# Shaping a helical minibinder against a Pseudomonas short-chain dehydrogenase

An arginine stood out at one edge of the binding site on this Pseudomonas short-chain dehydrogenase, offering both a charge for pairing and a long side chain for packing. Beyond it lay helices rich in leucine and valine, bordered by polar residues and a loop. An 81-residue minibinder was mutated against this surface, and each step was compared with the incumbent, the best design up to that point. All structures and changes in binding described here were predicted by computation, and none was measured.

Target sequence: MGDVIALEGCQVVQPCEPQMDELTHVLLLEVLTSLVQMRDQETDALRHANLASVTSSLGSIISRHEPQEGA

Starting binder: NLRRQIRNLRRIIRRLIRHIRRNPRGRNSPIGQPFLHELRQLDAVLARADGDDADVDEIIVIARGFIEELARFLDFLRRRQ

The two are predicted to dock like this:
């Protein structure tokens, strides 16, 4: 474990600090999970579609800002 | 079942509010304040939904606002790096 994180061959340090801290990331994933569960139990087609839209948007934002290391 | 889900989501939102408020750059920034406002609005709609019949349509409307400000907040944090 010579390097703190697997910085393979990179001389210019990529942002090693996550844009979103771990606790914020965990909490946003929990929000997403809760909204997905609400979506999956919704019987009204319009509300289901709206919840699907909300969860898709949130998932995309979280994915775009995930803490990244070497990926 | 829905009521339990709403209570759980509310607990998560309140943890997120507390977490953002602990960070002065989040709490005191011109981007962080609108995000906190939307989180508080979401907490309020969830609190009302916990009382009687849940208004899922209202939750959806507020959640969209929260998502819009979240995107701005996270983009702001990314640009500072």
């Amino acid at each position: 474990m010579g390097d703190v994180i697997a910085l393979e061959g990179c001389q210019v340090v990529q942002p090693c600090e996550p844009q979103m801290d771990e606790l914020t990331h965990v909490l946003l994933l929990e929000v997403l999970t809760s909204l997905v569960q609400m979506r999956d139990q919704e019987t009204d087609a319009l509300r289901h579609a709206n919840l699907a839209s909300v969860t898709s948007s949130l998932g995309s934002i979280i994915s775009r800002h995930e803490p990244q290391e070497g990926a | 079942n829905l009521r339990r889900q709403i209570r759980n989501l509310r607990r998560i939102i309140r943890r997120l509010i507390r977490h953002i408020r602990r960070n002065p750059r989040g709490r005191n920034s011109p981007i962080g304040q609108p995000f906190l406002h939307e989180l508080r609005q979401l907490d309020a709609v969830l609190a009302r939904a916990d009382g009687d019949d849940a208004d899922v349509d209202e939750i959806i409307v507020i959640a969209r606002g929260f998502i819009e400000e979240l995107a701005r907040f996270l983009d702001f944090l990314r640009r500072r790096q």

## The contact faces of helices 1 and 4

The binder began with helix 1 lying along target residues D21 to Q41, while helix 4 mainly followed target R47 to H65. Binder D57 formed a salt bridge with that edge arginine, R47.

Step 1 introduced H19N + V56S + I60H + D75E. Binder H19 had hydrogen-bonded to target D21 and T24 and packed against both, as well as L23. V56 had touched target R47, I60 had covered R47, N50 and L51, and D75 had hydrogen-bonded to target H65. Predicted binding was weaker. N19 kept both hydrogen bonds but packed only against L23, S56 still met R47, H60 lost L51 while bonding to N50, and E75 scarcely reached H65. Reduced packing may have outweighed the added polar contact.

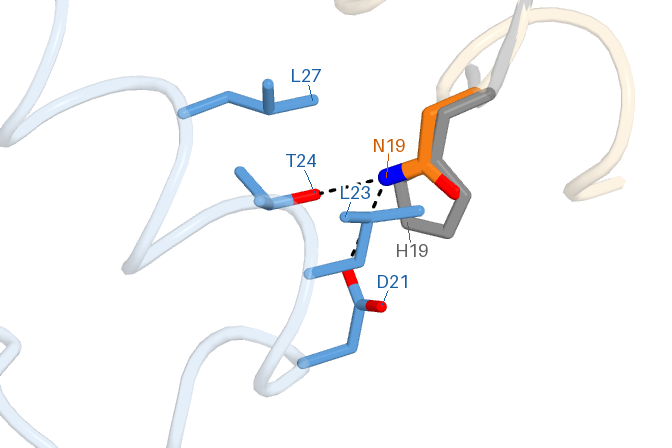
Binder H19N beside target D21, L23, T24 and L27, with the old side chain in gray, the new one in orange and target residues in blue. Here and below, any dashes link polar atoms that lie close in one sampled model; some don't hold up in repeat predictions, and the text doesn't count them.

Step 2 tried H19F + I60L + D75R + Q81R, revisiting three of those positions and adding binder Q81, which had rested on target Q19. The modelled interaction became much weaker. F19, whose ring cannot make histidine's hydrogen bonds, touched only target L23, and L60 exchanged target R47 for V54. R75 grazed H65, R81 had no lasting partner, and binder Q5 lost its hydrogen bond to target Q41. The accumulated loss of polar contacts was a plausible cause.

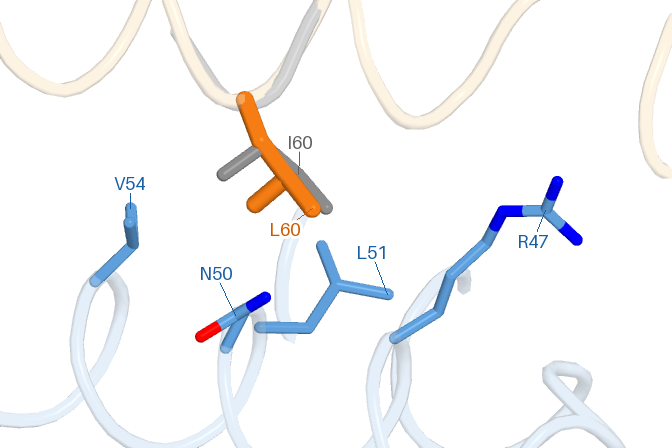
Binder I60L with target R47, N50, L51 and V54.

In step 3, the mutations were I12V + F66G + L70M + L74I. Binder I12 had contacted target L27, E30 and V31, while F66 had brushed L28, V31 and L58. L70 had sat against target L28 and I61, and L74 against M20 and H65. Predicted affinity was lower. V12 kept its partners and M70 added L58, but G66 made no stable contact and I74 lost M20. Replacing a large ring with glycine might also have loosened helix 4.

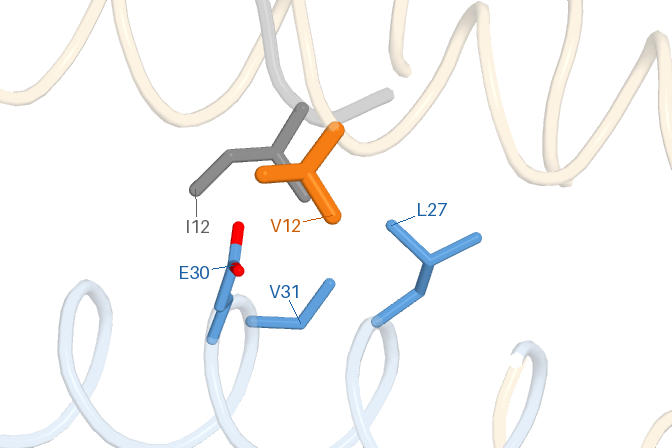
Binder I12V with target L27, E30 and V31.

Step 4 combined L2K + L16I + R64S + L70I. Binder L2 had touched target M38, L16 had touched L27, and L70 had bridged L28 and I61. The binder's R64 had hydrogen-bonded to target N50 and S53 and leaned on V54. The set was predicted to diminish binding sharply. I16 retained L27, but K2 left M38 for glancing contact with Q41 and E42, S64 lost both hydrogen bonds, and I70 lost I61. Losses on both helices probably added up, and the starting design remained the incumbent.

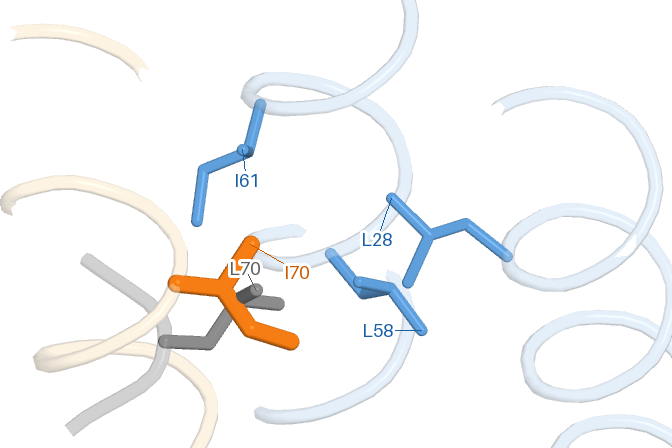
Binder L70I with target L28, L58 and I61.

## The start of helix 1 and the later turns of helix 4

Step 5 paired Q5L + L39A. Binder Q5 had packed against target Q37 and hydrogen-bonded to Q41, whereas L39, on helix 3, had no regular target contact. Predicted binding was stronger, and both mutations passed into the new incumbent. L5 lay against target Q37 and M38, and binder N8 gained a hydrogen bond to target S34. Leucine plausibly suited the nonpolar methionine well enough to repay the lost bond to Q41. A39 stayed off the interface, although an indirect contribution could not be excluded.

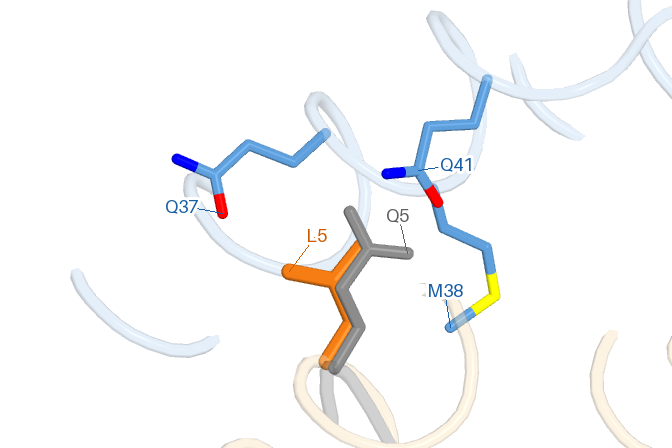
Binder Q5L with target Q37, M38 and Q41.

Step 6 made I67G + D75Y. In the incumbent, binder I67 lay against target V54, S57 and L58, and D75 formed a salt bridge with target R64 besides its bond to H65. Predicted affinity was essentially unchanged. G67 only skimmed target L58 and I61, Y75 skimmed H65, and binder L9 gained target L35. The contacts did not explain why giving up so much cost so little. Neither mutation was kept.

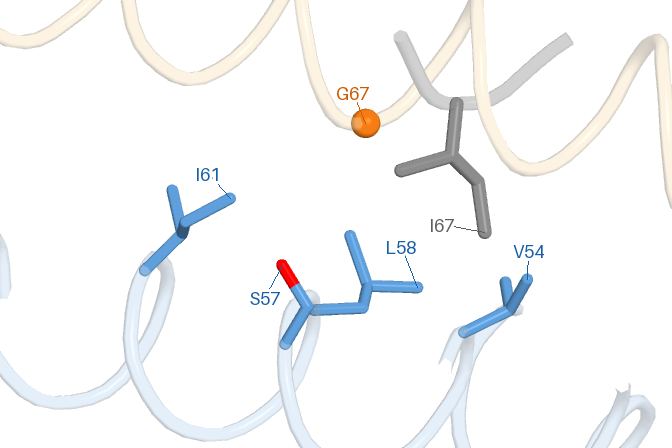
Binder I67G with target V54, S57, L58 and I61.

Step 7 brought in L2F + F35L + F73Y + D75E. Binder L2 had packed against target M38 and D75 had engaged target R64 and H65, while F35 and F73 had no persistent target partners. The modelled interaction grew stronger, and this design became the incumbent. Yet F2 only brushed M38 and Q41, E75 only brushed H65, and binder L35 and Y73 stayed off the interface. Elsewhere, binder I59 gained target M38 and Q81 gained target P18, while N8 lost its bond to S34. A small shift in how the binder sat may have helped, but no single mutation could be credited.

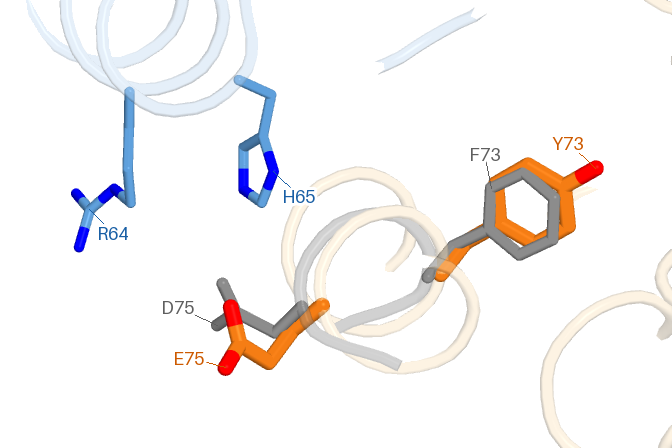
Binder D75E + F73Y with target R64 and H65.

## The hydrophobic middle

Step 8 tested L9A + L70Y, where binder L9 had covered target V31 and S34, and L70 had covered L28 and I61. Predicted binding held about level, so the incumbent stayed. A9 hardly reached S34, Y70 packed against target T24 and L28, and binder Q81 lost P18. Either both mutations were tolerated or their effects offset each other.

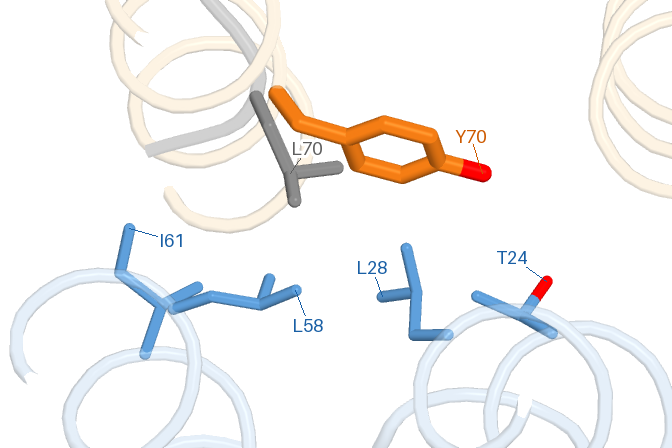
Binder L70Y with target T24, L28, L58 and I61.

Step 9 applied I12N + Q81H. Binder I12 now touched target L27 and E30, while Q81 packed against target E17 and P18 and hydrogen-bonded to the E17 backbone. There was no appreciable change in predicted affinity, and the pair was not adopted. N12 kept only E30, H81 had no settled contact, and binder I13 gained target V31. That neighboring isoleucine may have made up for some of the lost nonpolar packing.

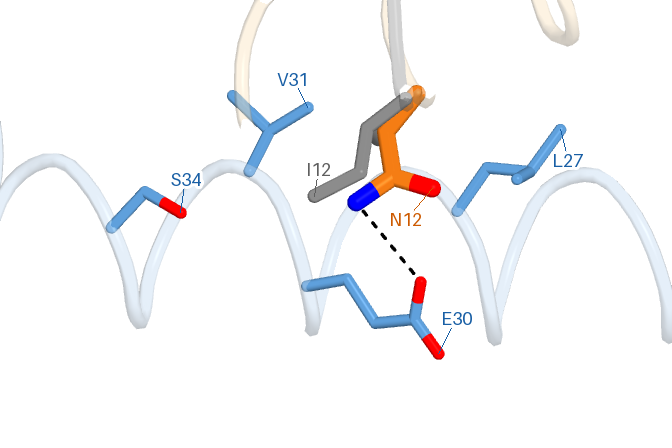
Binder I12N with target L27, E30, V31 and S34.

Step 10 used I12G + I67M, replacing the isoleucine on target L27 and E30 and the one on target V54, S57 and L58. The variant had weaker predicted binding. G12 made only faint contact with L27 and V31, and M67 retained just L58. Binder I59 lost target M38, although F2, L9 and I13 gained packing. Glycine's flexibility in helix 1 or a poor fit of methionine could have been responsible.

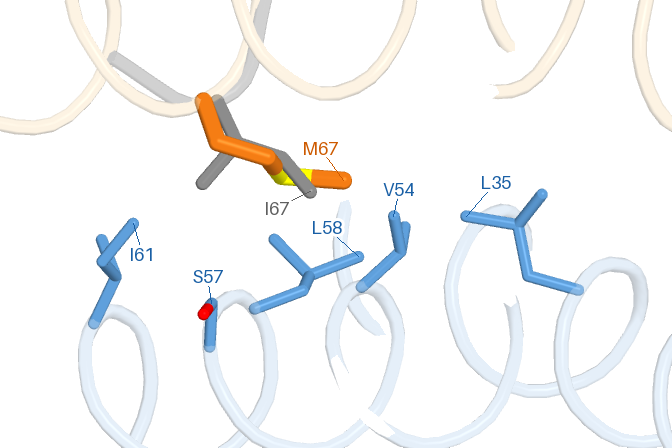
Binder I67M with target L35, V54, S57, L58 and I61.

Step 11 replaced the same isoleucines, with the same target partners, through I12P + I67V. The modelled interaction was about as strong as before, leaving the incumbent in place. P12 packed against target L27, E30 and V31, and V67 against S57 and L58. Binder N8 gained a backbone hydrogen bond with target S34, and L9 and I13 added packing, while I59 lost M38. Proline usually strains a helix, so the added contacts may have masked a cost.

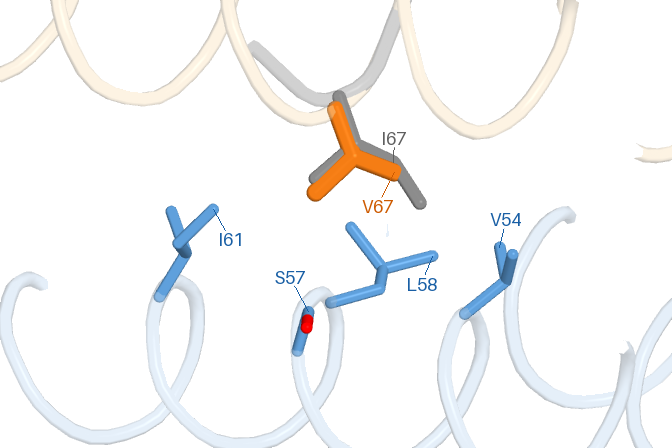
Binder I67V with target V54, S57, L58 and I61.

Step 12 examined R15F + I67L. Binder R15 had leaned on target L27, and I67 on V54, S57 and L58. Predicted affinity again stayed much the same, and neither mutation was carried forward. F15 still met L27, L67 added target I61 to the old contacts, and binder I59 lost M38. Together with the glycine and valine variants, this suggested that the extent of packing at position 67 did not by itself decide the outcome.

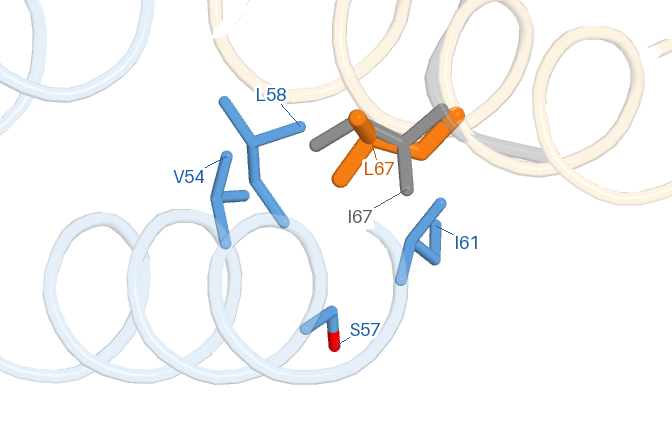
Binder I67L with target V54, S57, L58 and I61.

## The flanks around target M38 and D21

Step 13 introduced I59R + A71M. Binder I59 had rested on target M38, and A71 on target I61. Predicted affinity was far lower. R59 had no stable target contact, M71 still touched I61, and Q81 lost P18, although binder I6 and L9 picked up M38. A charge probably suited the methionine patch poorly, or the larger residue at 71 shifted helix 4; the pair could not distinguish these explanations.

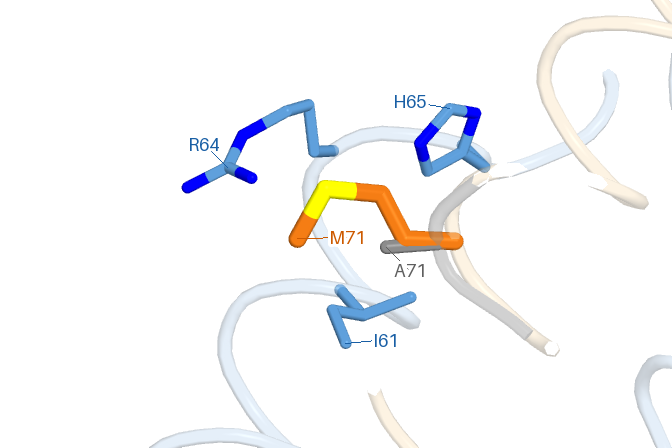
Binder A71M with target I61, R64 and H65.

Step 14 joined H19F + Q81R. Binder H19 had hydrogen-bonded to target D21 and T24, and Q81 to the backbone of target E17. The pair was predicted to diminish binding. F19 packed against target L23 and L27 without hydrogen bonds, and R81 only grazed C16, E17 and P18. Because losing the contacts of Q81 had been tolerated in step 9, removal of the histidine seemed the likelier cause.

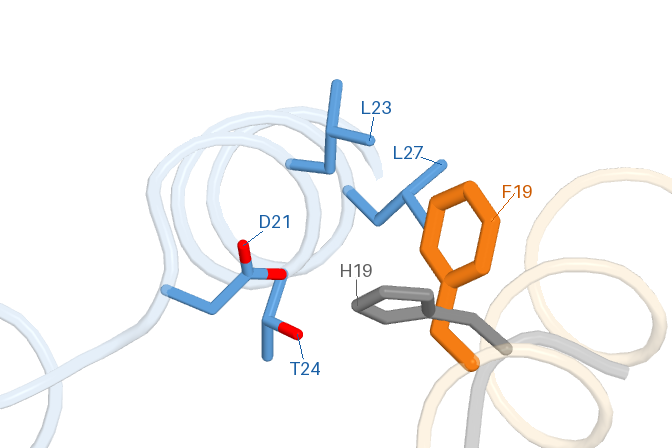
Binder H19F with target D21, L23, T24 and L27.

Step 15 tried H19L + I60W, altering the histidine at target D21, L23 and T24 and the isoleucine over target R47, N50 and L51. The modelled interaction weakened. L19 lay against L23 and L27, while W60 contacted N50, L51 and V54 but left R47. The new nonpolar contacts apparently did not replace the lost hydrogen bonds and arginine packing.

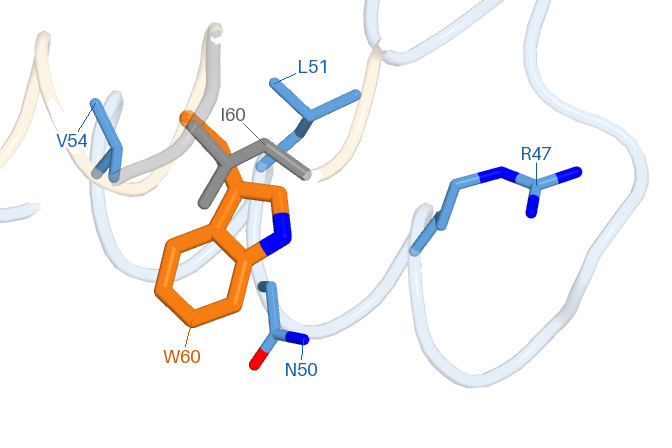
Binder I60W with target R47, N50, L51 and V54.

Step 16 combined L5H + I12M + H19M + L74S. Binder L5 had covered target S34, Q37 and M38, and I12 had touched L27 and E30. H19 had bonded to target D21 and T24, and L74 had packed against M20 and H65. Predicted binding was much weaker. H5 and S74 formed hydrogen bonds to Q37 and H65 respectively, but each lost its target methionine. M12 kept its partners, and M19 merely packed against L23 and L27. Putting polar groups at nonpolar patches, and the reverse at position 19, probably contributed together.

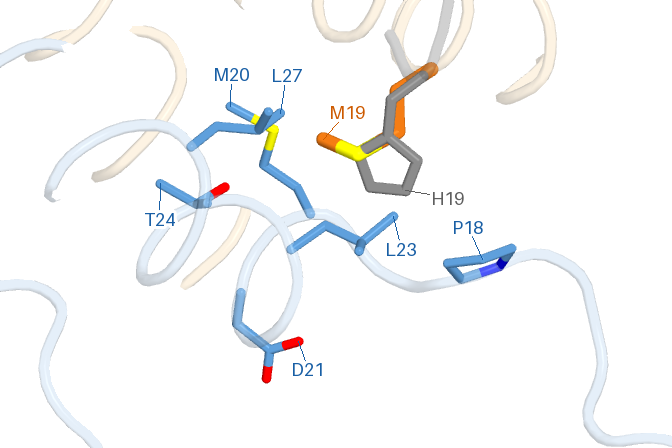
Binder H19M with target P18, M20, D21, L23, T24 and L27.

## The whole interface

The best design overall was the incumbent from step 7, carrying L2F + Q5L + F35L + L39A + F73Y + D75E. Its predicted affinity was higher than that of the starting binder, and its interface was modelled with confidence.

Final binder: NFRRLIRNLRRIIRRLIRHIRRNPRGRNSPIGQPLLHEARQLDAVLARADGDDADVDEIIVIARGFIEELARYLEFLRRRQ

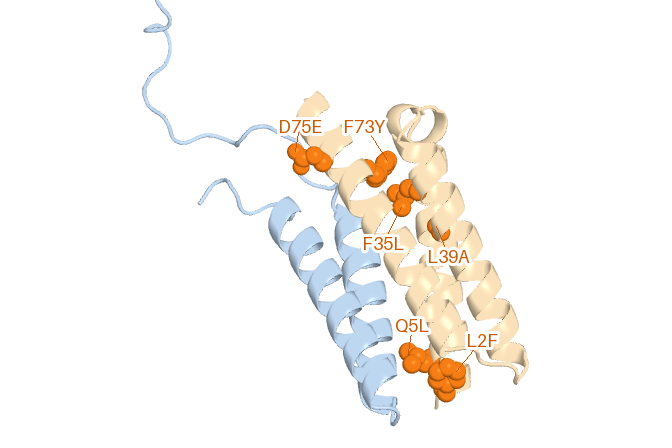
The final complex, with the target in pale blue, the binder in pale orange and side chains that differ from the start as orange spheres.

The predictions favored a nonpolar face on helices 1 and 4, with polar partners at its edges. Leucine at binder position 5 and isoleucine at 59 covered target M38, while L9, I12 and L16 lined target L27 to S34. Binder I60 covered target R47 and L51, L70 and the small A71 met I61, and L74 reached M20. Histidine appeared preferable at position 19, where it both packed against and hydrogen-bonded to target D21 and T24. Every design lacking it had weaker predicted binding, though each carried other mutations too. The salt bridge from binder D57 to target R47 persisted but was never tested.

Binder positions 9, 12, 15, 67, 70, 75 and 81 each accepted some substitution. With the caution that no mutation was tried alone, the predictions favored keeping H19 and I60, and avoiding combinations that stripped nonpolar cover from the target's M20 and M38, put glycine at binder position 12 or 66, or placed a charge at 59 together with bulk at 71.